# Side-chain chemistry at the interface of a minibinder and a PTS EIIB domain

A surface made largely of small residues, methionines and exposed backbone poses a chemical problem: a partner must cover its nonpolar patches while replacing the hydrogen bonds that its polar groups make with water. Here a 65-residue minibinder meets such a site on a PTS EIIB type-2 domain-containing protein from the Terrabacteria group. All structures and binding effects are computed predictions, not experimental measurements.

Target sequence: MKKIVIACGAGLATSSMVKDKVEAILKQKGIAFQTVQCTLTEVDNYDGSVDLIITTMRVRKKYHSPVLSGSAYLSGVNEDEVTAKMLEILQG

Starting binder: PPYTLDEVLARIFEFLRGKKGSRKELKEIIREYGDIDEIIRELSNILGDGAYEFYKKQIDIILNS

A model of the two together, with the target as the first chain:
Amino acid sequence: MKKIVIACGAGLATSSMVKDKVEAILKQKGIAFQTVQCTLTEVDNYDGSVDLIITTMRVRKKYHSPVLSGSAYLSGVNEDEVTAKMLEILQG
Amino acid sequence: PPYTLDEVLARIFEFLRGKKGSRKELKEIIREYGDIDEIIRELSNILGDGAYEFYKKQIDIILNS
């Protein structure tokens, strides 16, 4: 069971778009997962206890859990590159 | 005001990806929000310079056609 945080910096509408795309990909790949949406200020509650943190924007803070920007899922540009990184983290 | 910045951004992304909405509805939403410069600045924060020019052009097309 892979645990993933979707952290919103801009708000819930854009983070929900990212969450929906991530969940669709993981379902297609047959990866068991749980996702949680939270604000950037709430991420510290999950840091070190989840397999991946996905943000809607780049963050400068270093976390114990791996971090990816999910902005490609908003723009539709370079989605394959971000997906490959996500799968490497979760499966590798 | 019926729309937050985040909601306006989500509608822009959804439209340009071909997922939801009409251009007419999106144009009205953007004009009602009013602060176009704020929308463009936040797109830059989310996407960086690489995608920013594309989205700036798309907003201009939406508003002027």

Each candidate is made from, and compared with, the best design so far, called the incumbent.

## 1. Positions 45, 48 and 54

The first candidate has glutamate in place of Asn45, aspartate in place of Gly48 and methionine in place of Phe54. Asn45 grazes target Met57; the others make no steady contact. Set against the starting design, its predicted binding is superior, and all three mutations are kept.

Glu45 packs against target Met57, and both it and binder Leu47 gain backbone hydrogen bonds with target Arg58. Asp48 brushes target Arg58 and Asn78, and Met54 brushes target Val77. The backbone pairing plausibly helps, though no single mutation can be credited.

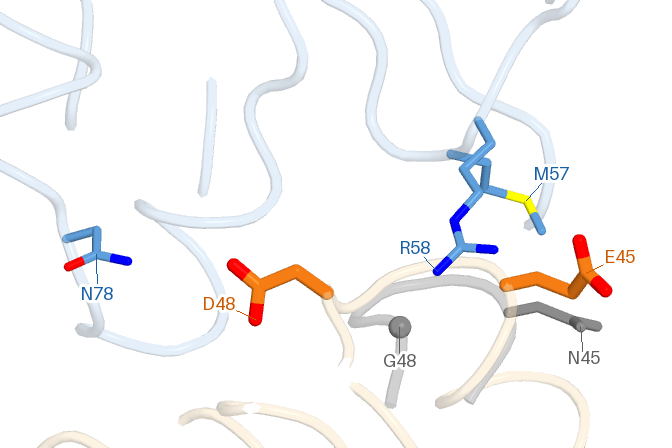
Glutamate in place of Asn45 and aspartate in place of Gly48, with old side chains gray, new ones orange, and target Met57, Arg58 and Asn78 blue. In every panel, a dashed line is a polar contact in that particular model; some don't hold up in repeat predictions, and the text doesn't count them.

## 2. Positions 17, 46 and 47

Leucine stands in place of Arg17, histidine in place of Ile46 and glutamine in place of Leu47. Arg17 hydrogen-bonds to the backbone of target Tyr73 and rests on target Ser75 and Gly76; Ile46 and Leu47 make backbone hydrogen bonds to target Ser71 and Arg58, respectively. This binder is predicted to stick far worse than the incumbent.

No reliable complex emerges. Losing the arginine's hydrogen-bond donors is one possible cause.

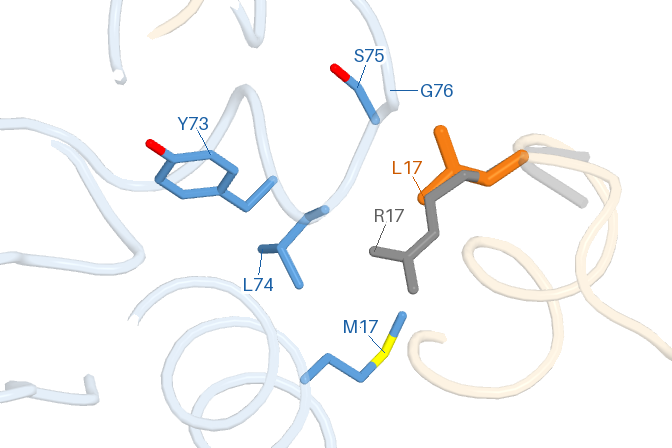
Leucine in place of Arg17, overlaid on the earlier pose, with target Met17 and Tyr73 through Gly76.

## 3. Positions 7, 14 and 42

This candidate carries glutamine in place of Glu7, lysine in place of Glu14 and methionine in place of Glu42. Glu7 grazes target Ala13, Glu14 lies against target Met17, and Glu42 skims target Ala10 and Met57. With these mutations, predicted binding goes up, and the candidate becomes the incumbent.

Gln7 and Lys14 retain the old contacts, while Met42 settles against target Met57. This nonpolar pairing may help, as may removing three negative charges.

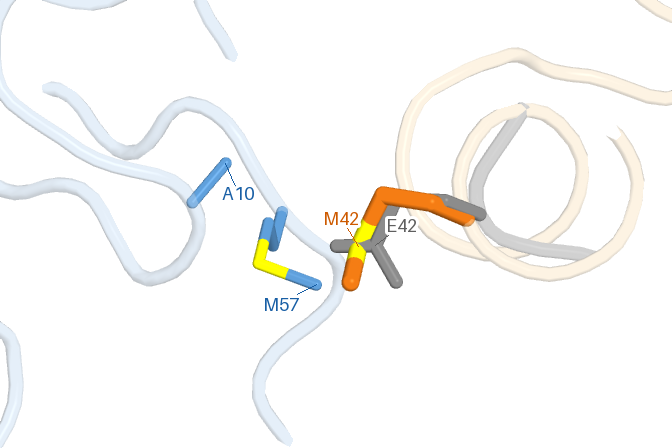
Methionine in place of Glu42, with target Ala10 and Met57.

## 4. Positions 14, 44 and 54

The mutations are leucine in place of Lys14 and lysine in place of both Ser44 and Met54. Lys14 rests on target Met17, while Ser44 and Met54 graze target Arg58 and Val77, respectively. Swapping these in is expected to leave a weaker binder.

Leu14 and Lys44 keep similar contacts, and Lys54 packs against target Val77. Despite some added packing elsewhere, binder Phe13 loses target Met17, and binder Asp49 loses its salt bridge with target Arg58. Those losses may outweigh the gains.

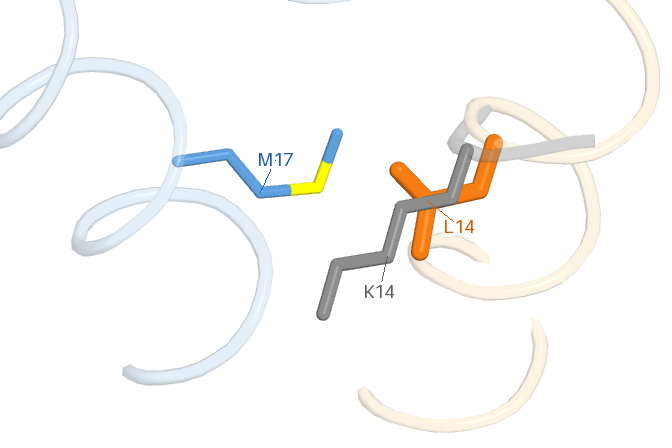
Leucine in place of Lys14, with target Met17.

## 5. Positions 14, 17 and 47

Histidine appears in place of Lys14, methionine in place of Arg17 and alanine in place of Leu47. Lys14 contacts target Met17, and Leu47 bonds to target Arg58. Arg17, though near the like charge of target Lys21, engages target Tyr73 and Gly76 and forms a salt bridge with target Glu79. Against the incumbent, computed binding is far inferior.

The binder cannot be placed with confidence. Methionine has much of arginine's reach but lacks its charge and donors, which may contribute.

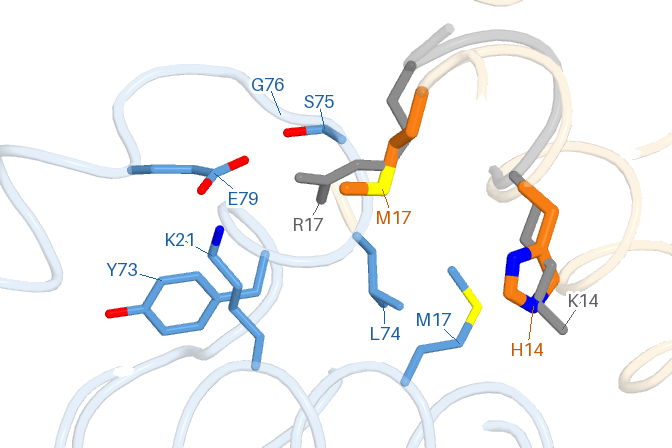
Methionine in place of Arg17 and histidine in place of Lys14, with target Met17, Lys21, Tyr73 and Glu79.

## 6. Position 13

The sole mutation is valine in place of Phe13, whose ring lies against target Thr14, Met17 and Leu74. The binder bearing it is predicted to hold the target less well than the incumbent.

Val13 reaches only target Met17, and contacts around binder residues 46 to 48 rearrange. A short, branched side chain probably cannot span the patch that the ring covers.

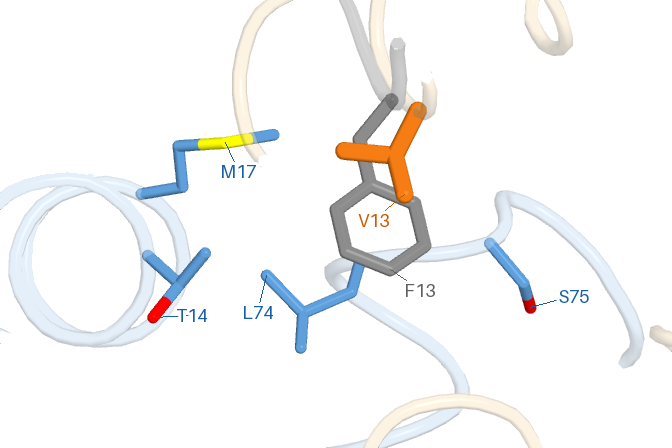
Valine in place of Phe13, with target Thr14, Met17, Leu74 and Ser75.

## 7. Positions 7, 17 and 47

This candidate has methionine in place of Gln7, aspartate in place of Arg17 and glutamate in place of Leu47. Gln7 brushes target Ala13, Arg17 bonds to target Tyr73 and Glu79, and Leu47 to target Arg58. When these mutations are made, predicted binding falls steeply.

No dependable pose remains. Aspartate could repel target Glu79, although the accompanying mutations prevent a firm attribution.

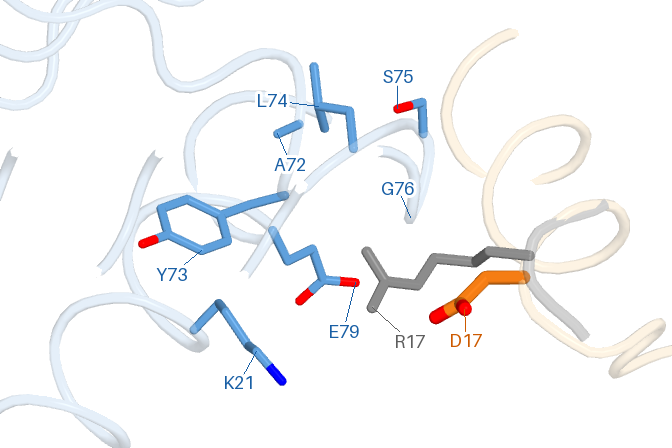
Aspartate in place of Arg17, overlaid on the earlier pose, with target Lys21, Tyr73, Gly76 and Glu79.

## 8. Positions 10, 14 and 44

The binder receives isoleucine in place of Ala10, tyrosine in place of Lys14 and tryptophan in place of Ser44. The old residues touch target Ala13, Met17 and, lightly, Arg58, respectively. These swaps are expected to leave a much weaker binder.

Ile10 spreads across target Ala13, Thr14 and Met17, Tyr14 retains target Met17, and Trp44 gains packing and a backbone hydrogen bond with target Arg58. However, binder Asp6 loses its bond to target Gly11 and its packing against target Thr14, and binder Phe13 loses target Met17. The added bulk may displace helix 1.

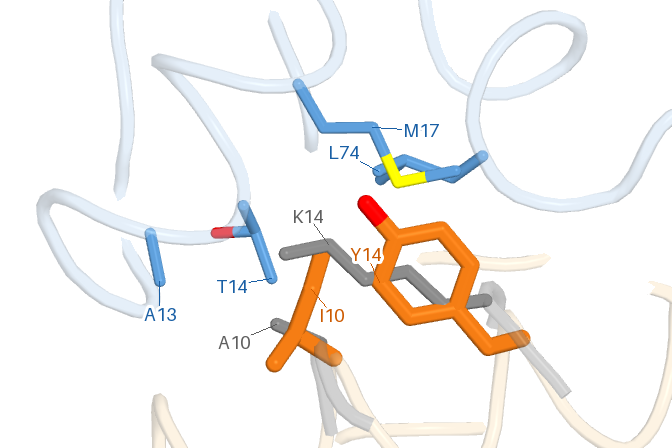
Isoleucine in place of binder Ala10 and tyrosine in place of Lys14, with target Ala13, Thr14, Met17 and Leu74.

## 9. Position 1

Serine stands in place of Pro1, which has no steady target contact. Set against the incumbent, this candidate is superior in predicted binding, and the mutation is carried forward.

Ser1 makes no lasting contact either, so the contacts do not explain the gain.

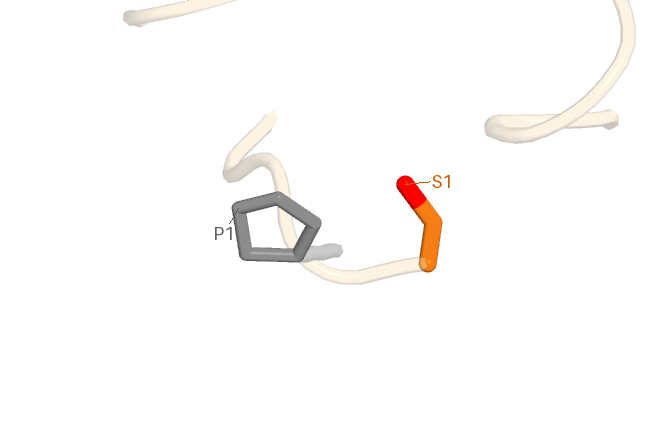
Serine in place of Pro1, with the old binder overlaid on the new pose and no target residue nearby.

## 10. Positions 45, 49 and 51

The mutations are threonine in place of Glu45, glycine in place of Asp49 and serine in place of Ala51. Glu45 engages target Met57 and Arg58, Asp49 pairs with that arginine's charge, and Ala51 rests on target Val77. This binder is predicted to adhere far worse than the incumbent.

Thr45 only skims target Met57, while Gly49 and Ser51 lose steady contact. Binder Asp48 takes over the salt bridge, but binder Met42, Leu47 and Tyr55 each lose an interaction, suggesting a broad loosening.

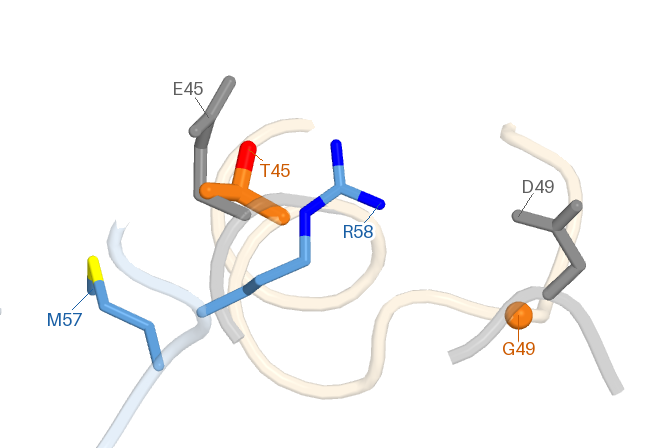
Threonine in place of Glu45 and glycine in place of Asp49, with target Met57 and Arg58.

## 11. Position 44

This candidate has glutamate in place of Ser44, which grazes target Arg58. With this mutation, modelled binding goes down.

Despite its complementary charge, Glu44 makes no steady contact. Some packing appears elsewhere, but binder Met42 and Glu45 stop packing against target Met57, and binder Leu47 loses its bond to target Arg58. A small residue may best preserve this segment's fit.

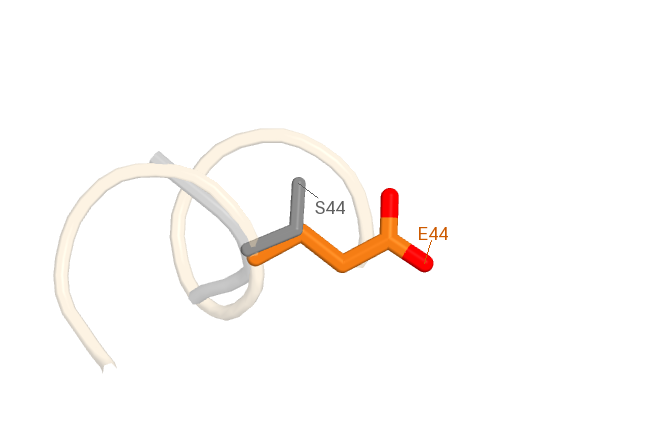
Glutamate in place of Ser44, with no target residue close enough to draw.

## 12. Position 59

Valine appears in place of Ile59, a helix 4 residue without steady target contact. The swap is expected to leave an about equally good binder, and the incumbent stays.

Val59 likewise lacks contact, although binder Arg17 gains packing against target Ser75. One carbon fewer seems to matter little here.

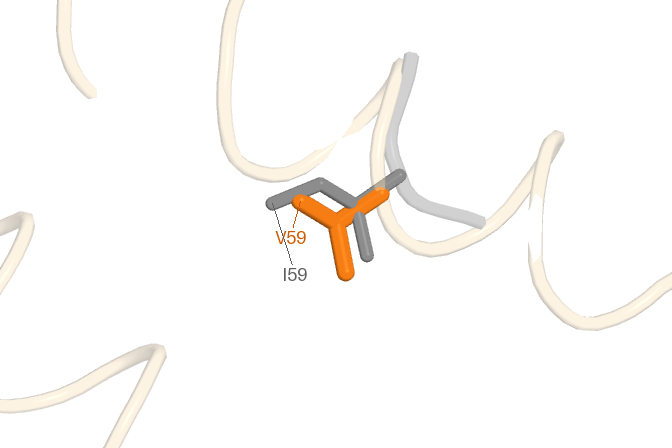
Valine in place of Ile59, with no target residue nearby.

## 13. Position 36

The mutation is leucine in place of Ile36, which sits in helix 3 without steadily touching the target. Compared with the incumbent, predicted binding is essentially indistinguishable, and the mutation is not kept.

Leu36 also stays off the interface, where exchanging nonpolar isomers presumably changes little.

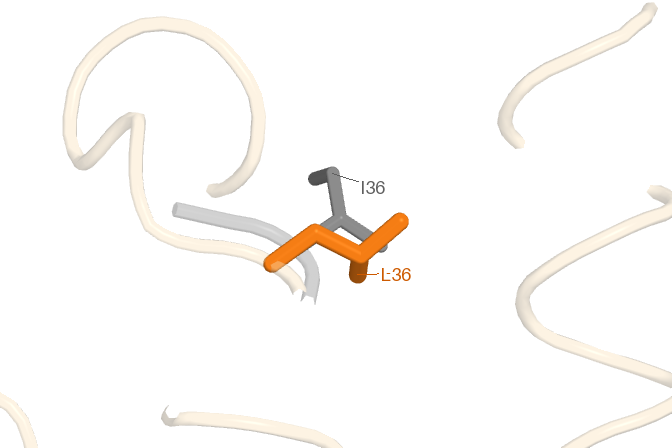
Leucine in place of Ile36, with no target residue in range.

## 14. Position 51

Glutamine stands in place of Ala51, which packs against target Val77. The binder bearing it is predicted to stick worse than the incumbent.

Gln51 keeps that contact, so the cause is not evident. A methyl group may suit valine better than a long, polar side chain does.

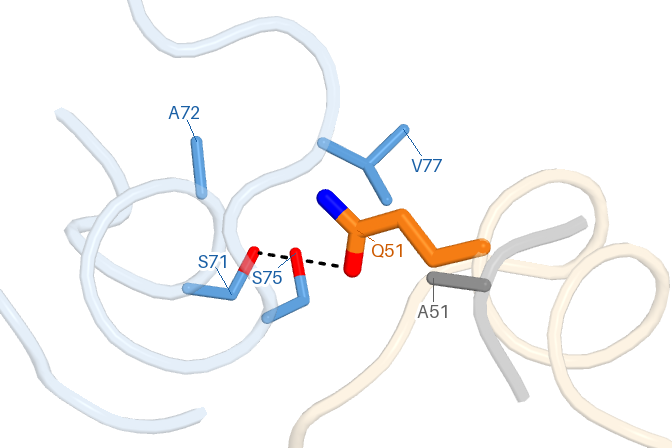
Glutamine in place of Ala51, with target Ser71, Ala72, Ser75 and Val77.

## 15. Positions 6, 13 and 55

This candidate carries glycine in place of Asp6, tyrosine in place of Phe13 and serine in place of Tyr55. Asp6 hydrogen-bonds to the target backbone from Gly11 through Thr14 and to that threonine's side chain. Phe13 covers target Thr14, Met17 and Leu74, and Tyr55 bonds to the backbone of target Ser75. With these mutations, computed binding drops sharply.

No trustworthy pose results. A carboxylate suits the exposed amides at the start of a target helix, so its removal is a plausible but untested cause.

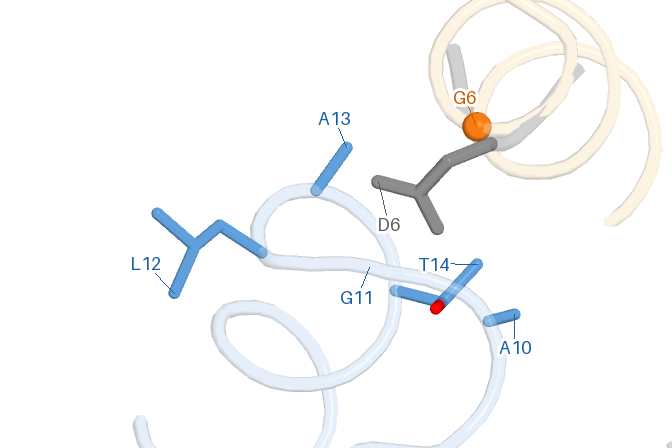
Glycine in place of Asp6, overlaid on the earlier pose, with target Ala10 through Thr14.

## 16. Positions 7, 17 and 46

Arginine appears in place of Gln7, alanine in place of Arg17 and proline in place of Ile46. Gln7 grazes target Ala13, Arg17 bonds to target Tyr73 and Glu79, and Ile46 skims target Ala10, Thr56, Met57, Ser71 and Leu74. Swapping these in is predicted to leave a far weaker binder.

The binder's placement becomes uncertain. Alanine cannot supply arginine's polar bonds, and proline may distort helix 3.

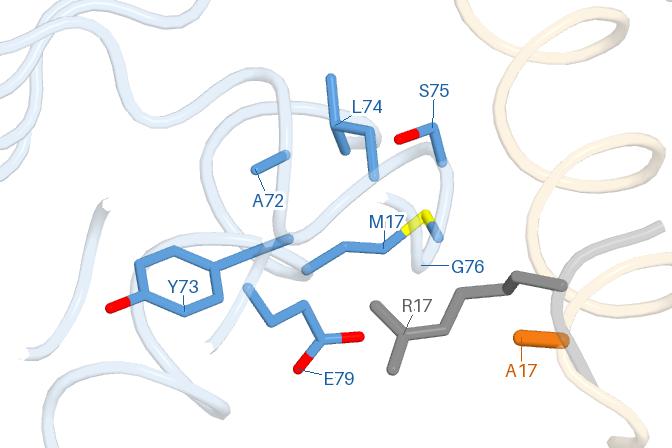
Alanine in place of Arg17, with target Met17, Tyr73, Gly76 and Glu79.

## What the predictions favor

The best design is candidate 9, which combines Ser1, Gln7, Lys14, Met42, Glu45, Asp48 and Met54. Its interface is confidently modelled, and its predicted binding is far better than that of the starting design.

Final binder: SPYTLDQVLARIFKFLRGKKGSRKELKEIIREYGDIDEIIRMLSEILDDGAYEMYKKQIDIILNS

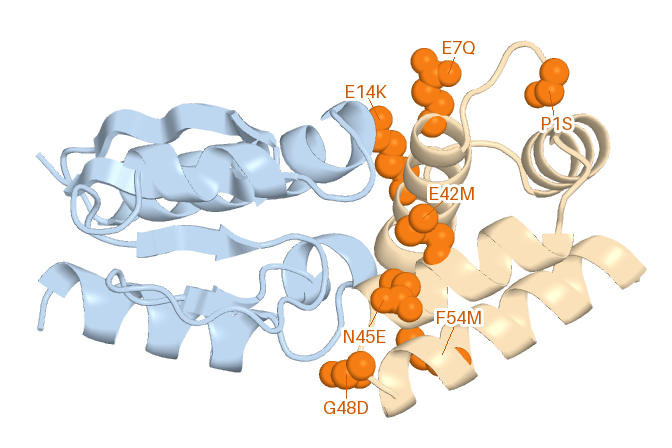
The final complex, with the target pale blue, the binder pale orange and side chains that differ from the start as orange spheres.

On binder helix 1, the predictions favor aspartate at 6 for the backbone of target Gly11 through Thr14, phenylalanine at 13 to span target Thr14, Met17 and Leu74, and arginine at 17 for target Tyr73 and Glu79. Only Phe13 is tested alone, although every candidate lacking Arg17 fares far worse.

Further along the binder, they favor Met42 and Glu45 against target Met57, backbone bonds from positions 45 and 47 to target Arg58, and an acid at 49 for that arginine's charge. A small nonpolar residue at 51 meets target Val77, and Tyr55 bonds to target Ser75.

They disfavor valine at 13, glutamate at 44 and glutamine at 51, as well as the combined enlargement of positions 10, 14 and 44. On this site, extra packing appears to be a poor trade when it disturbs the existing hydrogen bonds and salt bridges.